# Side-chain preferences of a minibinder against a DUF1330 protein

A methionine on a helix of the target marks the place where a loop and a helix of the starting binder converge. The target is a DUF1330 domain-containing protein from Alphaproteobacteria, and the binder is a helical miniprotein of 82 residues. All structures and binding outcomes here are computer predictions, not measurements.

Target sequence: MNTIDLDIANRVECILETWGTTGNGMPSEKTWQIIAGTSQDQRLTLVNFFKFRDRAAYPASYTEGDTDISGEEAFQRYAKISMPSLEQVGGRFLMVAPFCKTFIGADQDWDLVAIGSYPSQTALLALFELEEYRKAYVHRVAACAEQTVSLCLG

Starting binder sequence: MRRELQAIDFDPENPSQTDDETERQLREVADQFVDDADEEGLSLQELQAAVVEYLAELGMSETYAGFSLLLQVRAKYLARRA

Predicted complex (target, then binder):
């Protein structure tokens, strides 16, 4: 049974406060508590499935650039910031590939799959603590009609 | 019938490489992929398979440049058919 580190618990609380209640596809508080309970030696892997909008859906408050773009173009804005951010915290991509077909089970409709590996819970927390990453996340939200991200151990 | 694709000048030690020259090369390669797909009558799946093979041959499959090329090719292909 792992004891949650008080420093980790405080960092999770800060992330939840900083990101707010925007409804921007952020992990739930329960998910953050599970992450906080993992050992610091436990590698974490995120399996991301993305479905892009035909046209990006930026909030009316976004005025920093052209919003009449495709979902893919908006996602590229996010990727330009998020991929260096992932490297900065010690993460790396294990795979980025077009979705082709559900192999077993009910058919799903995705456009792109990205698998990111993080050496520890603290690396994943550090990603969400980067101000540039948080600010770029508006592009991911604007780009995606749907997304699902699975958290895996190892 | 397939046009010769330009190589992207890519540093495998910097998977997040995003300088202006890389962005320029990505746009040119993306345009070429979609032009070739239009000329050959490729489906999106056939085009994506070709892009995946190209990235694998260059060692770029898990890089920003690779990610960007997949996104651009998809966007450009679909936009021409809208």
């Amino acid at each position: 049974m792992n004891t949650i580190d008080l420093d980790i618990a405080n960092r999770v609380e800060c992330i939840l406060e900083t990101w707010g209640t925007t409804g921007n596809g952020m992990p739930s508080e329960k998910t953050w508590q599970i992450i906080a309970g993992t050992s610091q030696d436990q590698r974490l892997t995120l399996v991301n499935f993305f479905k892009f909008r035909d046209r990006a859906a930026y909030p009316a408050s976004y005025t920093e650039g052209d919003t009449d773009i495709s979902g893919e173009e908006a996602f590229q804005r996010y990727a330009k910031i998020s991929m260096p951010s992932l490297e900065q915290v010690g993460g790396r991509f294990l795979m980025v590939a077009p979705f082709c077909k559900t192999f077993i089970g009910a058919d799903q409709d995705w456009d792109l799959v990205a698998i990111g590996s993080y050496p520890s819970q603290t690396a994943l927390l550090a990603l969400f603590e980067l101000e540039e990453y948080r600010k770029a996340y508006v592009h991911r939200v604007a780009a995606c009609a749907e997304q699902t991200v699975s958290l895996c151990l190892g | 019938m397939r046009r010769e694709l330009q190589a992207i000048d890519f540093d495998p030690e910097n998977p997040s490489q995003t300088d202006d020259e890389t962005e320029r090369q990505l746009r040119e390669v993306a345009d070429q992929f979609v032009d070739d797909a239009d000329e050959e009558g490729l489906s999106l799946q056939e085009l994506q398979a070709a892009v995946v093979e190209y990235l694998a041959e260059l060692g770029m499959s898990e890089t920003y440049a690779g990610f960007s090329l997949l996104l651009q090719v998809r966007a450009k292909y679909l936009a021409r058919r809208a």

Helix 3 of the binder lies across a nonpolar surface formed by target Phe52, Phe75, Ala79, Met83, Val96 and Leu112, and reaches an acidic edge at target Glu72 and Asp111. Binder helix 2 rests against target Pro98. Of the binder's loops, one meets the target helix around Pro84 and Glu87, and another runs beside the target strand at Phe93 to Met95. Each variant is made from the best design so far and compared with it.

## Helix 3 and the acidic edge

The substitution Leu71→Arg, in binder helix 3, is predicted to impair binding severely. The leucine sits among target Phe52, Glu72, Phe75 and Gln76, whereas the arginine variant cannot be placed reliably on the target. Burying a charge against aromatic rings probably costs more than the nearby glutamate can repay. Leucine stays.

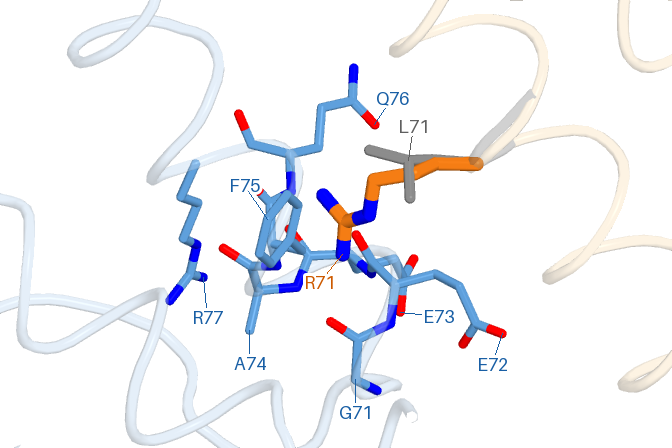
Binder Leu71→Arg laid onto the earlier design's pose, with the old side chain in gray, the new one in orange and target residues, including Glu72, Phe75 and Gln76, in blue. Only one of the repeated predictions is pictured each time, with dashes for its possible hydrogen bonds; the discussion ignores those that don't recur across predictions.

With Leu78→Lys, further along the same helix, computed binding goes up. Leucine only grazes target Glu72, while lysine forms a salt bridge with it. A long, positively charged side chain appears well suited to this edge, where it can reach a carboxylate without entering the nonpolar center. Lys78 is carried forward.

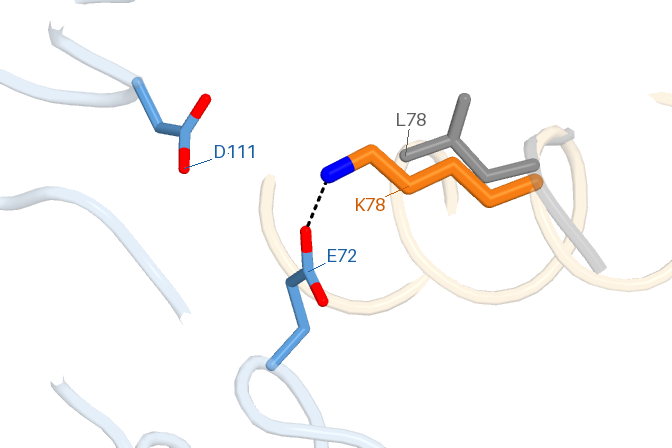
Binder Leu78→Lys with target Glu72 and Asp111.

Ala75→Glu, also in binder helix 3, leaves predicted binding about the same. Alanine scarcely reaches target Ser70, Glu72 and Glu73. Glutamate lies against both acidic residues but brings its own negative charge close to Glu73, so added contact and repulsion may cancel. The substitution is not kept.

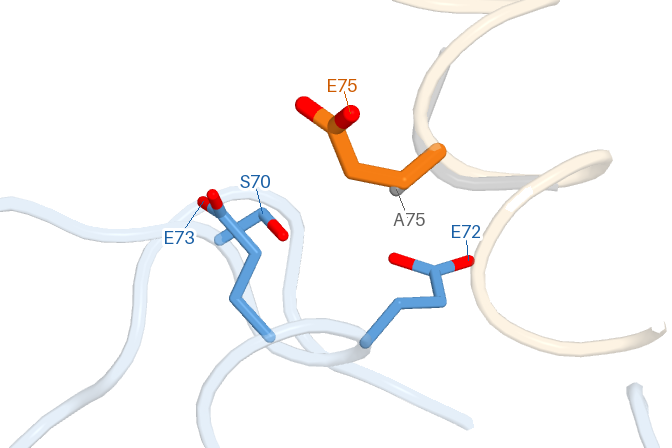
Binder Ala75→Glu beside target Ser70, Glu72 and Glu73.

## The surroundings of target Met83 and the binder's periphery

Ser16→Ala, in the loop before binder helix 1, makes little difference to computed binding. Serine hydrogen-bonds to target Glu87 and the backbone of Met83, and alanine retains only the contact with target Pro84. Those bonds seem to contribute little net energy, perhaps because water can satisfy the same groups. The best design so far is unchanged.

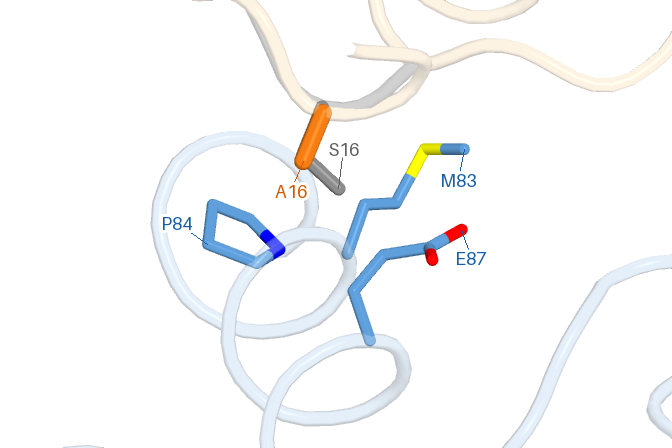
Binder Ser16→Ala with target Met83, Pro84 and Glu87.

The variant carrying Tyr64→Leu in helix 3 is predicted to bind far more weakly. Tyrosine lies along target Ala79, Lys80 and Met83. With leucine the binder shifts: the new side chain meets target Met83, Glu87 and Phe93, and binder Pro15, Ser16 and Thr18 lose contacts with the target helix. The broad aromatic ring may help set the binder's position, and it is retained.

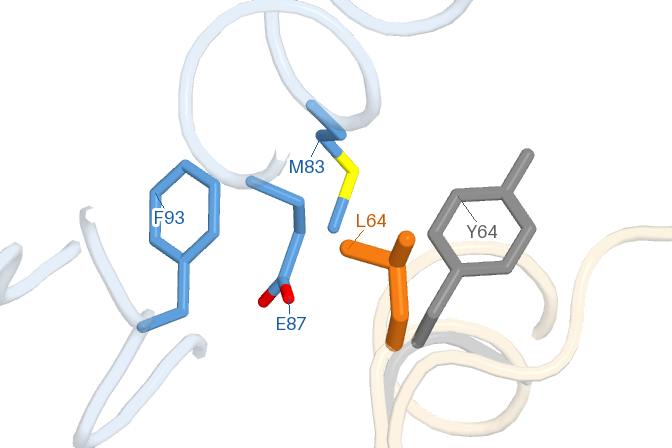
Binder Tyr64→Leu, with the old binder laid onto the new pose, near target Met83, Glu87 and Phe93.

Ser16→Gln in the binder loop is expected to enhance affinity. In place of serine's hydrogen bonds, the longer side chain lies across target Met83, Pro84 and Glu87. Elsewhere, binder Glu23 gains a salt bridge to target Lys80 as binder Thr18 loses touch with that lysine, and binder Tyr64 and Ser68 settle against target Gln76. Greater reach and these small adjustments plausibly share the credit. Gln16 joins the best design so far.

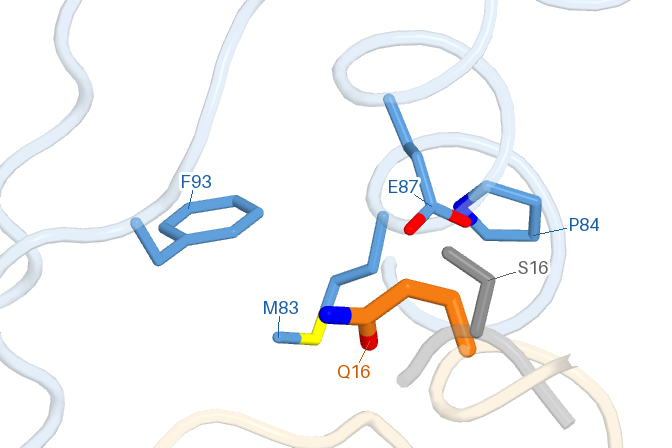
Binder Ser16→Gln with target Met83, Pro84, Glu87 and Phe93.

Predicted binding holds steady with Leu58→Arg in binder helix 2. Neither side chain makes a lasting contact with the target, which likely explains why so large a chemical change matters so little. Leu58 remains.

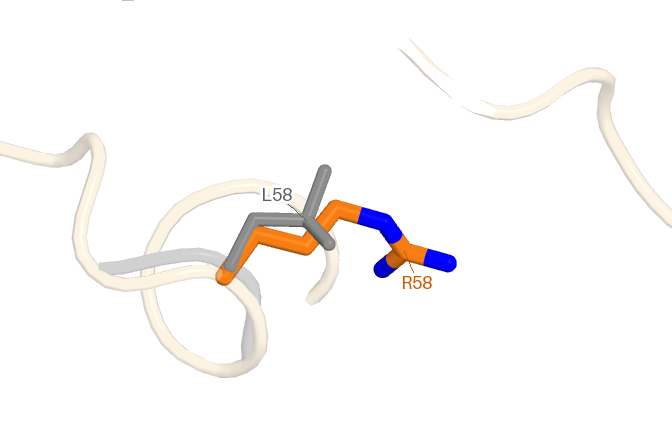
Binder Leu58→Arg, with no target residue close enough to be drawn.

## The nonpolar center and the adjoining strand

With Phe67→Asp in binder helix 3, computed binding goes down sharply. Phenylalanine contacts target Phe75, Met83, Val96 and Leu112, and no dependable arrangement of the complex emerges once it is replaced. A carboxylate here would presumably shed its water without finding a polar partner. The variant is set aside.

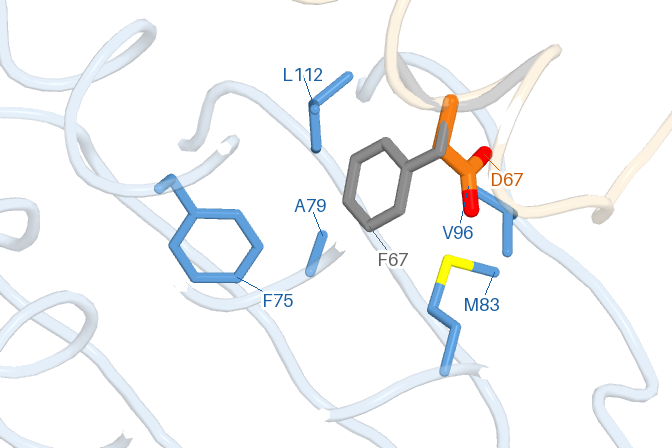
Binder Phe67→Asp laid onto the earlier design's pose, among target Phe75, Ala79, Met83, Val96 and Leu112.

A variant combining Glu62→Asn, in the loop before helix 3, with Phe67→Val and Leu71→Met is predicted to bind more tightly. Binder Glu62 rests on target Phe93 and Met95, whereas Asn62 keeps the Met95 contact and hydrogen-bonds to the backbone of target Leu94 and Val96. An amide, being both donor and acceptor, is a natural partner for a strand's backbone.

Binder Val67 still touches target Phe75, Met83 and Val96 but no longer Leu112. Binder Met71 keeps leucine's contacts with target Phe52, Glu72, Phe75 and Leu112, giving up Gln76. The gain cannot be assigned to any one substitution, and all three are carried forward.

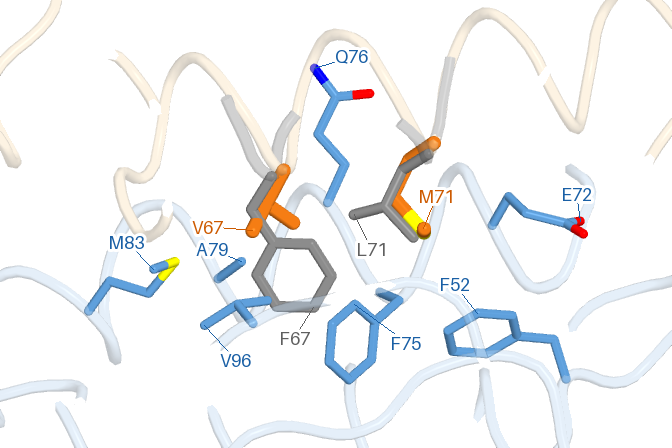
Binder Leu71→Met and Phe67→Val, with target residues including Phe52, Phe75, Met83 and Val96.

Together, the binder substitutions Gln16→Leu, Asn62→Val and Lys78→His are expected to reduce affinity. Leu16 reaches target Phe93 but loses Pro84, along with the hydrogen bond to target Glu87 that Gln16 makes in the best design so far. Val62 touches target Phe93 and Met95 without bonding to the strand, and His78 only brushes target Glu72, the lysine's salt-bridge partner. Each change removes a polar interaction, so any may contribute. None is kept.

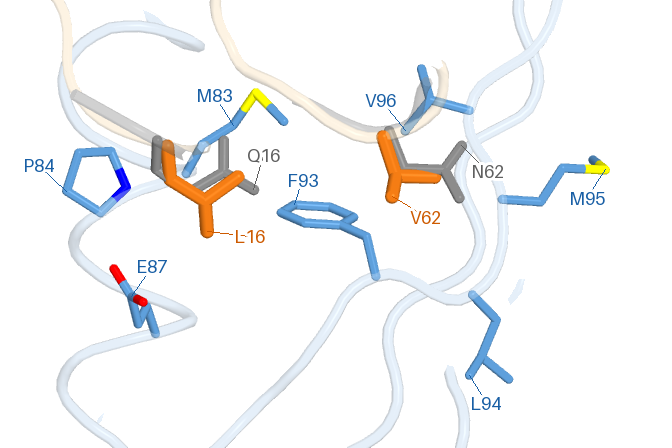
Binder Gln16→Leu and Asn62→Val with target Met83, Pro84, Glu87 and Phe93 to Val96.

The reversion Met71→Leu has no appreciable effect on computed binding. Both binder side chains contact target Phe52, Glu72 and Phe75, with leucine touching Gln76 instead of Leu112. Either aliphatic residue seems adequate, which suggests that methionine is not the main source of the three-substitution gain. Met71 stays in place.

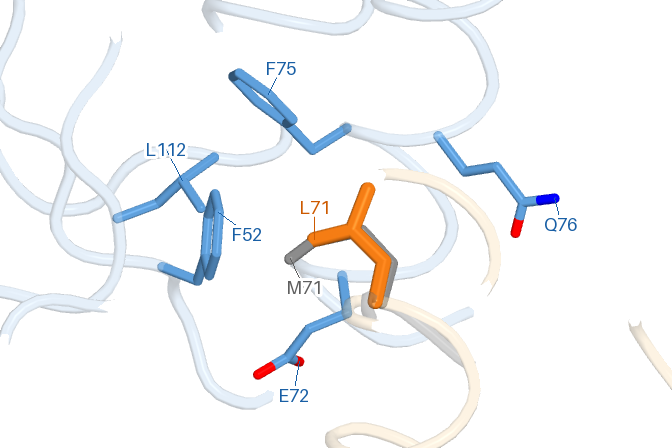
Binder Met71→Leu with target Phe52, Glu72, Phe75, Gln76 and Leu112.

A binder with Val67→Trp is predicted to bind much worse. Tryptophan keeps valine's partners and adds target Ala79, Leu112 and Ala114. However, binder Tyr64 and Ser68 lose their packing against target Gln76, and binder Met71 parts from target Phe75. Since phenylalanine is accommodated in earlier designs, the still larger indole may exceed the available room and displace its neighbors. Valine is retained.

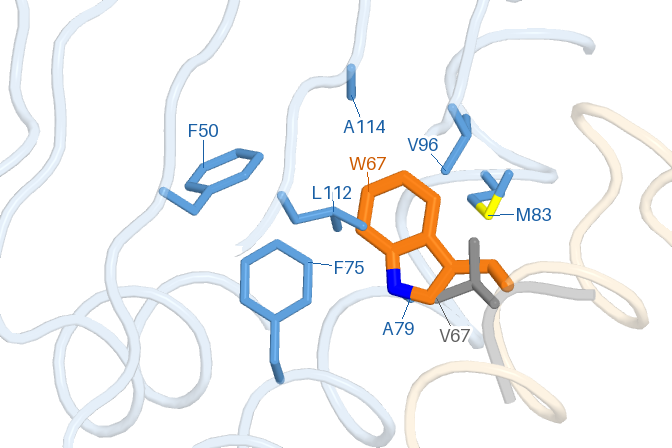
Binder Val67→Trp among target residues including Phe75, Met83, Val96, Leu112 and Ala114.

Combining Glu23→Asp in binder helix 1 with Ser68→His and Met71→Asn in helix 3 is predicted to impair binding greatly. Beforehand, Glu23 is only marginally in contact with the target, Ser68 hydrogen-bonds to target Gln76, and Met71 sits against target Phe52 and Phe75. The variant has no trustworthy modelled placement, so its contacts cannot be read. A polar amide at the aromatic patch and crowding at position 68 are both possible causes. All three substitutions are dropped.

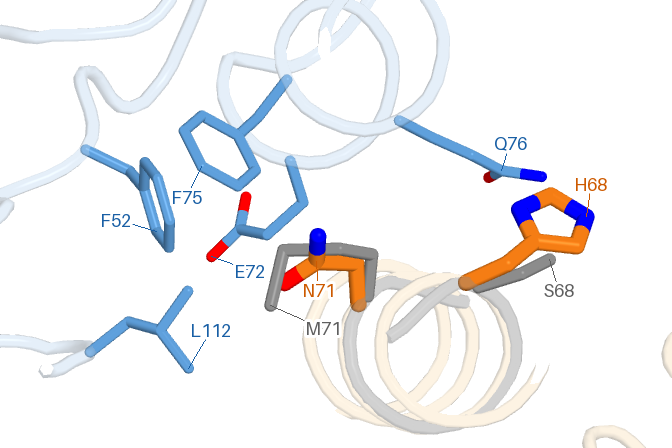
Binder Met71→Asn and Ser68→His laid onto the earlier design's pose, with target Phe52, Glu72, Phe75, Gln76 and Leu112.

Asn62→Tyr in the binder loop is expected to leave affinity about where it is. The hydrogen bonds to the target backbone disappear, and the ring instead lies over target Leu94, Met95 and Val96. Broad packing can apparently stand in for those bonds. The best design so far keeps Asn62.

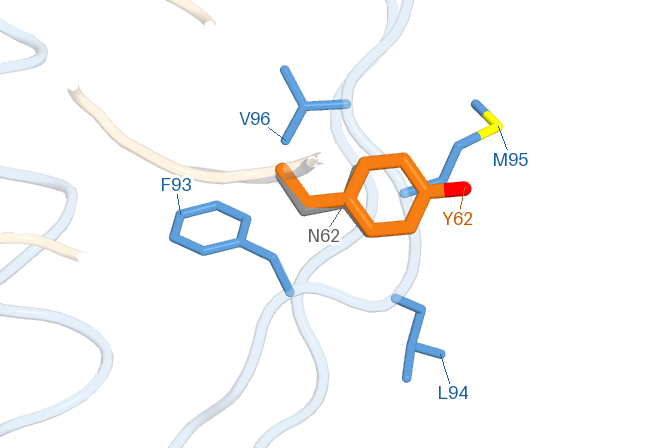
Binder Asn62→Tyr beside target Phe93, Leu94, Met95 and Val96.

The Val67→Ile variant is predicted to bind about equally well. Isoleucine keeps target Met83 and Val96 and exchanges Phe75 for Leu112, which binder Met71 in turn relinquishes. One extra carbon seems to redistribute the packing without improving it, and Val67 stays.

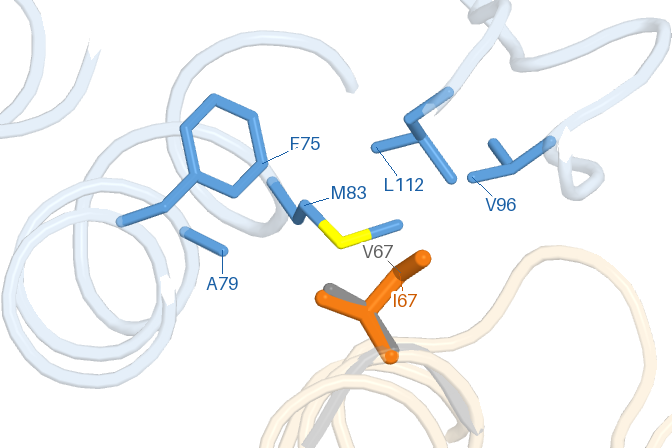
Binder Val67→Ile with target Phe75, Ala79, Met83, Val96 and Leu112.

## The flanks of helix 3

When Tyr64→Trp, Arg74→Asn and Ala75→Asn are made together in the binder, computed binding goes down steeply. Trp64 still covers target Ala79, Lys80 and Met83 but lacks the hydrogen bond that tyrosine makes to target Gln76. The short, neutral Asn74 loses arginine's salt bridges to target Glu72 and Asp111, while Asn75 gains a hydrogen bond to target Ser70. Lost charge pairing is a plausible cause, though no variant tests it alone. The combination is not adopted.

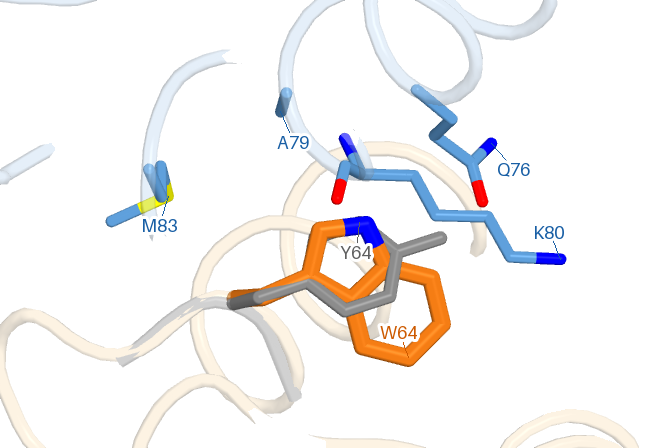
Binder Tyr64→Trp with target Gln76, Ala79, Lys80 and Met83.

Leu70→Tyr produces essentially no change in predicted binding. Both binder side chains rest on target Pro98, and the larger ring finds no additional partner. This position appears more tolerant of bulk than binder position 67. Leucine remains.

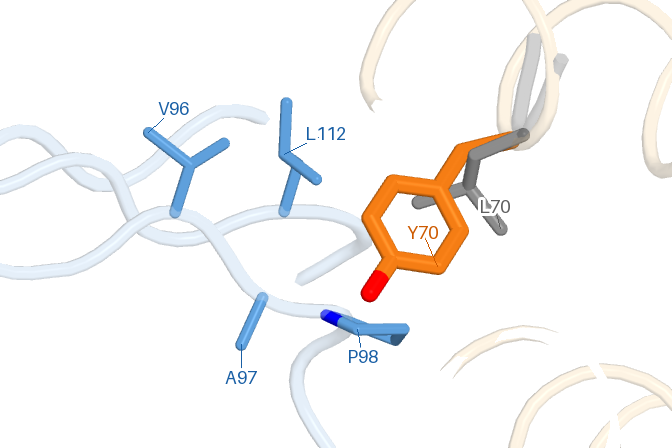
Binder Leu70→Tyr near target Val96, Ala97, Pro98 and Leu112.

For binder Ala75→Val, expected affinity is roughly unchanged. Valine makes fuller contact than alanine with target Glu72 and Glu73, while binder Tyr64 loses its hold on target Gln76 and binder Val67 on target Val96. These changes may offset one another, and a nonpolar group probably gains little beside carboxylates. Alanine is kept.

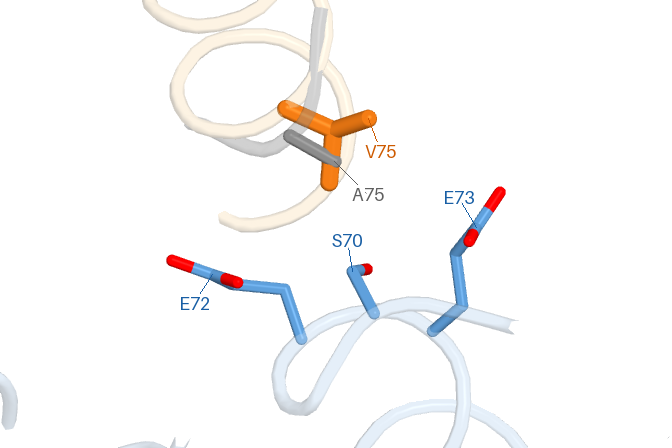
Binder Ala75→Val beside target Ser70, Glu72 and Glu73.

The variant with Ser68→Gln, Leu70→Val and Lys78→Asn is predicted to bind more weakly. Each new side chain only skims its predecessor's partner, so the hydrogen bond to target Gln76, the packing on target Pro98 and the salt bridge to target Glu72 are all lost. The result agrees with the earlier benefit of binder Lys78, but the effects cannot be separated. These substitutions are not carried forward.

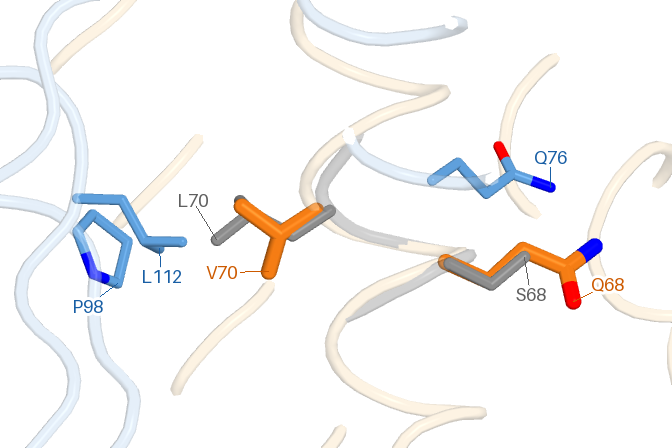
Binder Leu70→Val and Ser68→Gln with target Gln76, Pro98 and Leu112.

## The interface as a whole

The best design overall carries Ser16→Gln, Glu62→Asn, Phe67→Val, Leu71→Met and Leu78→Lys. It is predicted to bind far better than the starting binder, and its interface is modelled with confidence.

Final binder sequence: MRRELQAIDFDPENPQQTDDETERQLREVADQFVDDADEEGLSLQELQAAVVEYLAELGMSNTYAGVSLLMQVRAKYKARRA

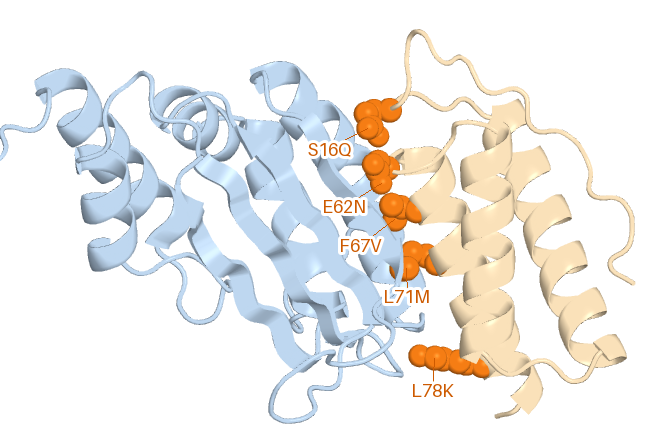
The whole final complex, with the target in pale blue, the binder in pale orange and the side chains that differ from the start as orange spheres.

The predictions favor a binder whose helix 3 carries the interface, with nonpolar side chains of moderate size at the center. Valine or isoleucine suits binder position 67, against target Met83 and Val96, and methionine or leucine suits position 71, against target Phe52 and Phe75. Tyrosine is favored at binder position 64, where it spans the target helix and, with binder Ser68, can hydrogen-bond to target Gln76.

At the acidic edge, the predictions favor long, positively charged side chains: binder Lys78 for target Glu72 and, on less direct evidence, binder Arg74 for target Glu72 and Asp111. In the binder loops they favor glutamine at position 16 and accept either asparagine or tyrosine at 62. Binder positions 58, 70 and 75 are indifferent to the single substitutions tried.

The clearest things to avoid in the binder, judged by computed binding, are a charge in the nonpolar center at 67 or 71, a side chain as large as tryptophan at 67, and leucine in place of the ring at 64. Combinations that strip salt bridges and hydrogen bonds from the rim are also disfavored.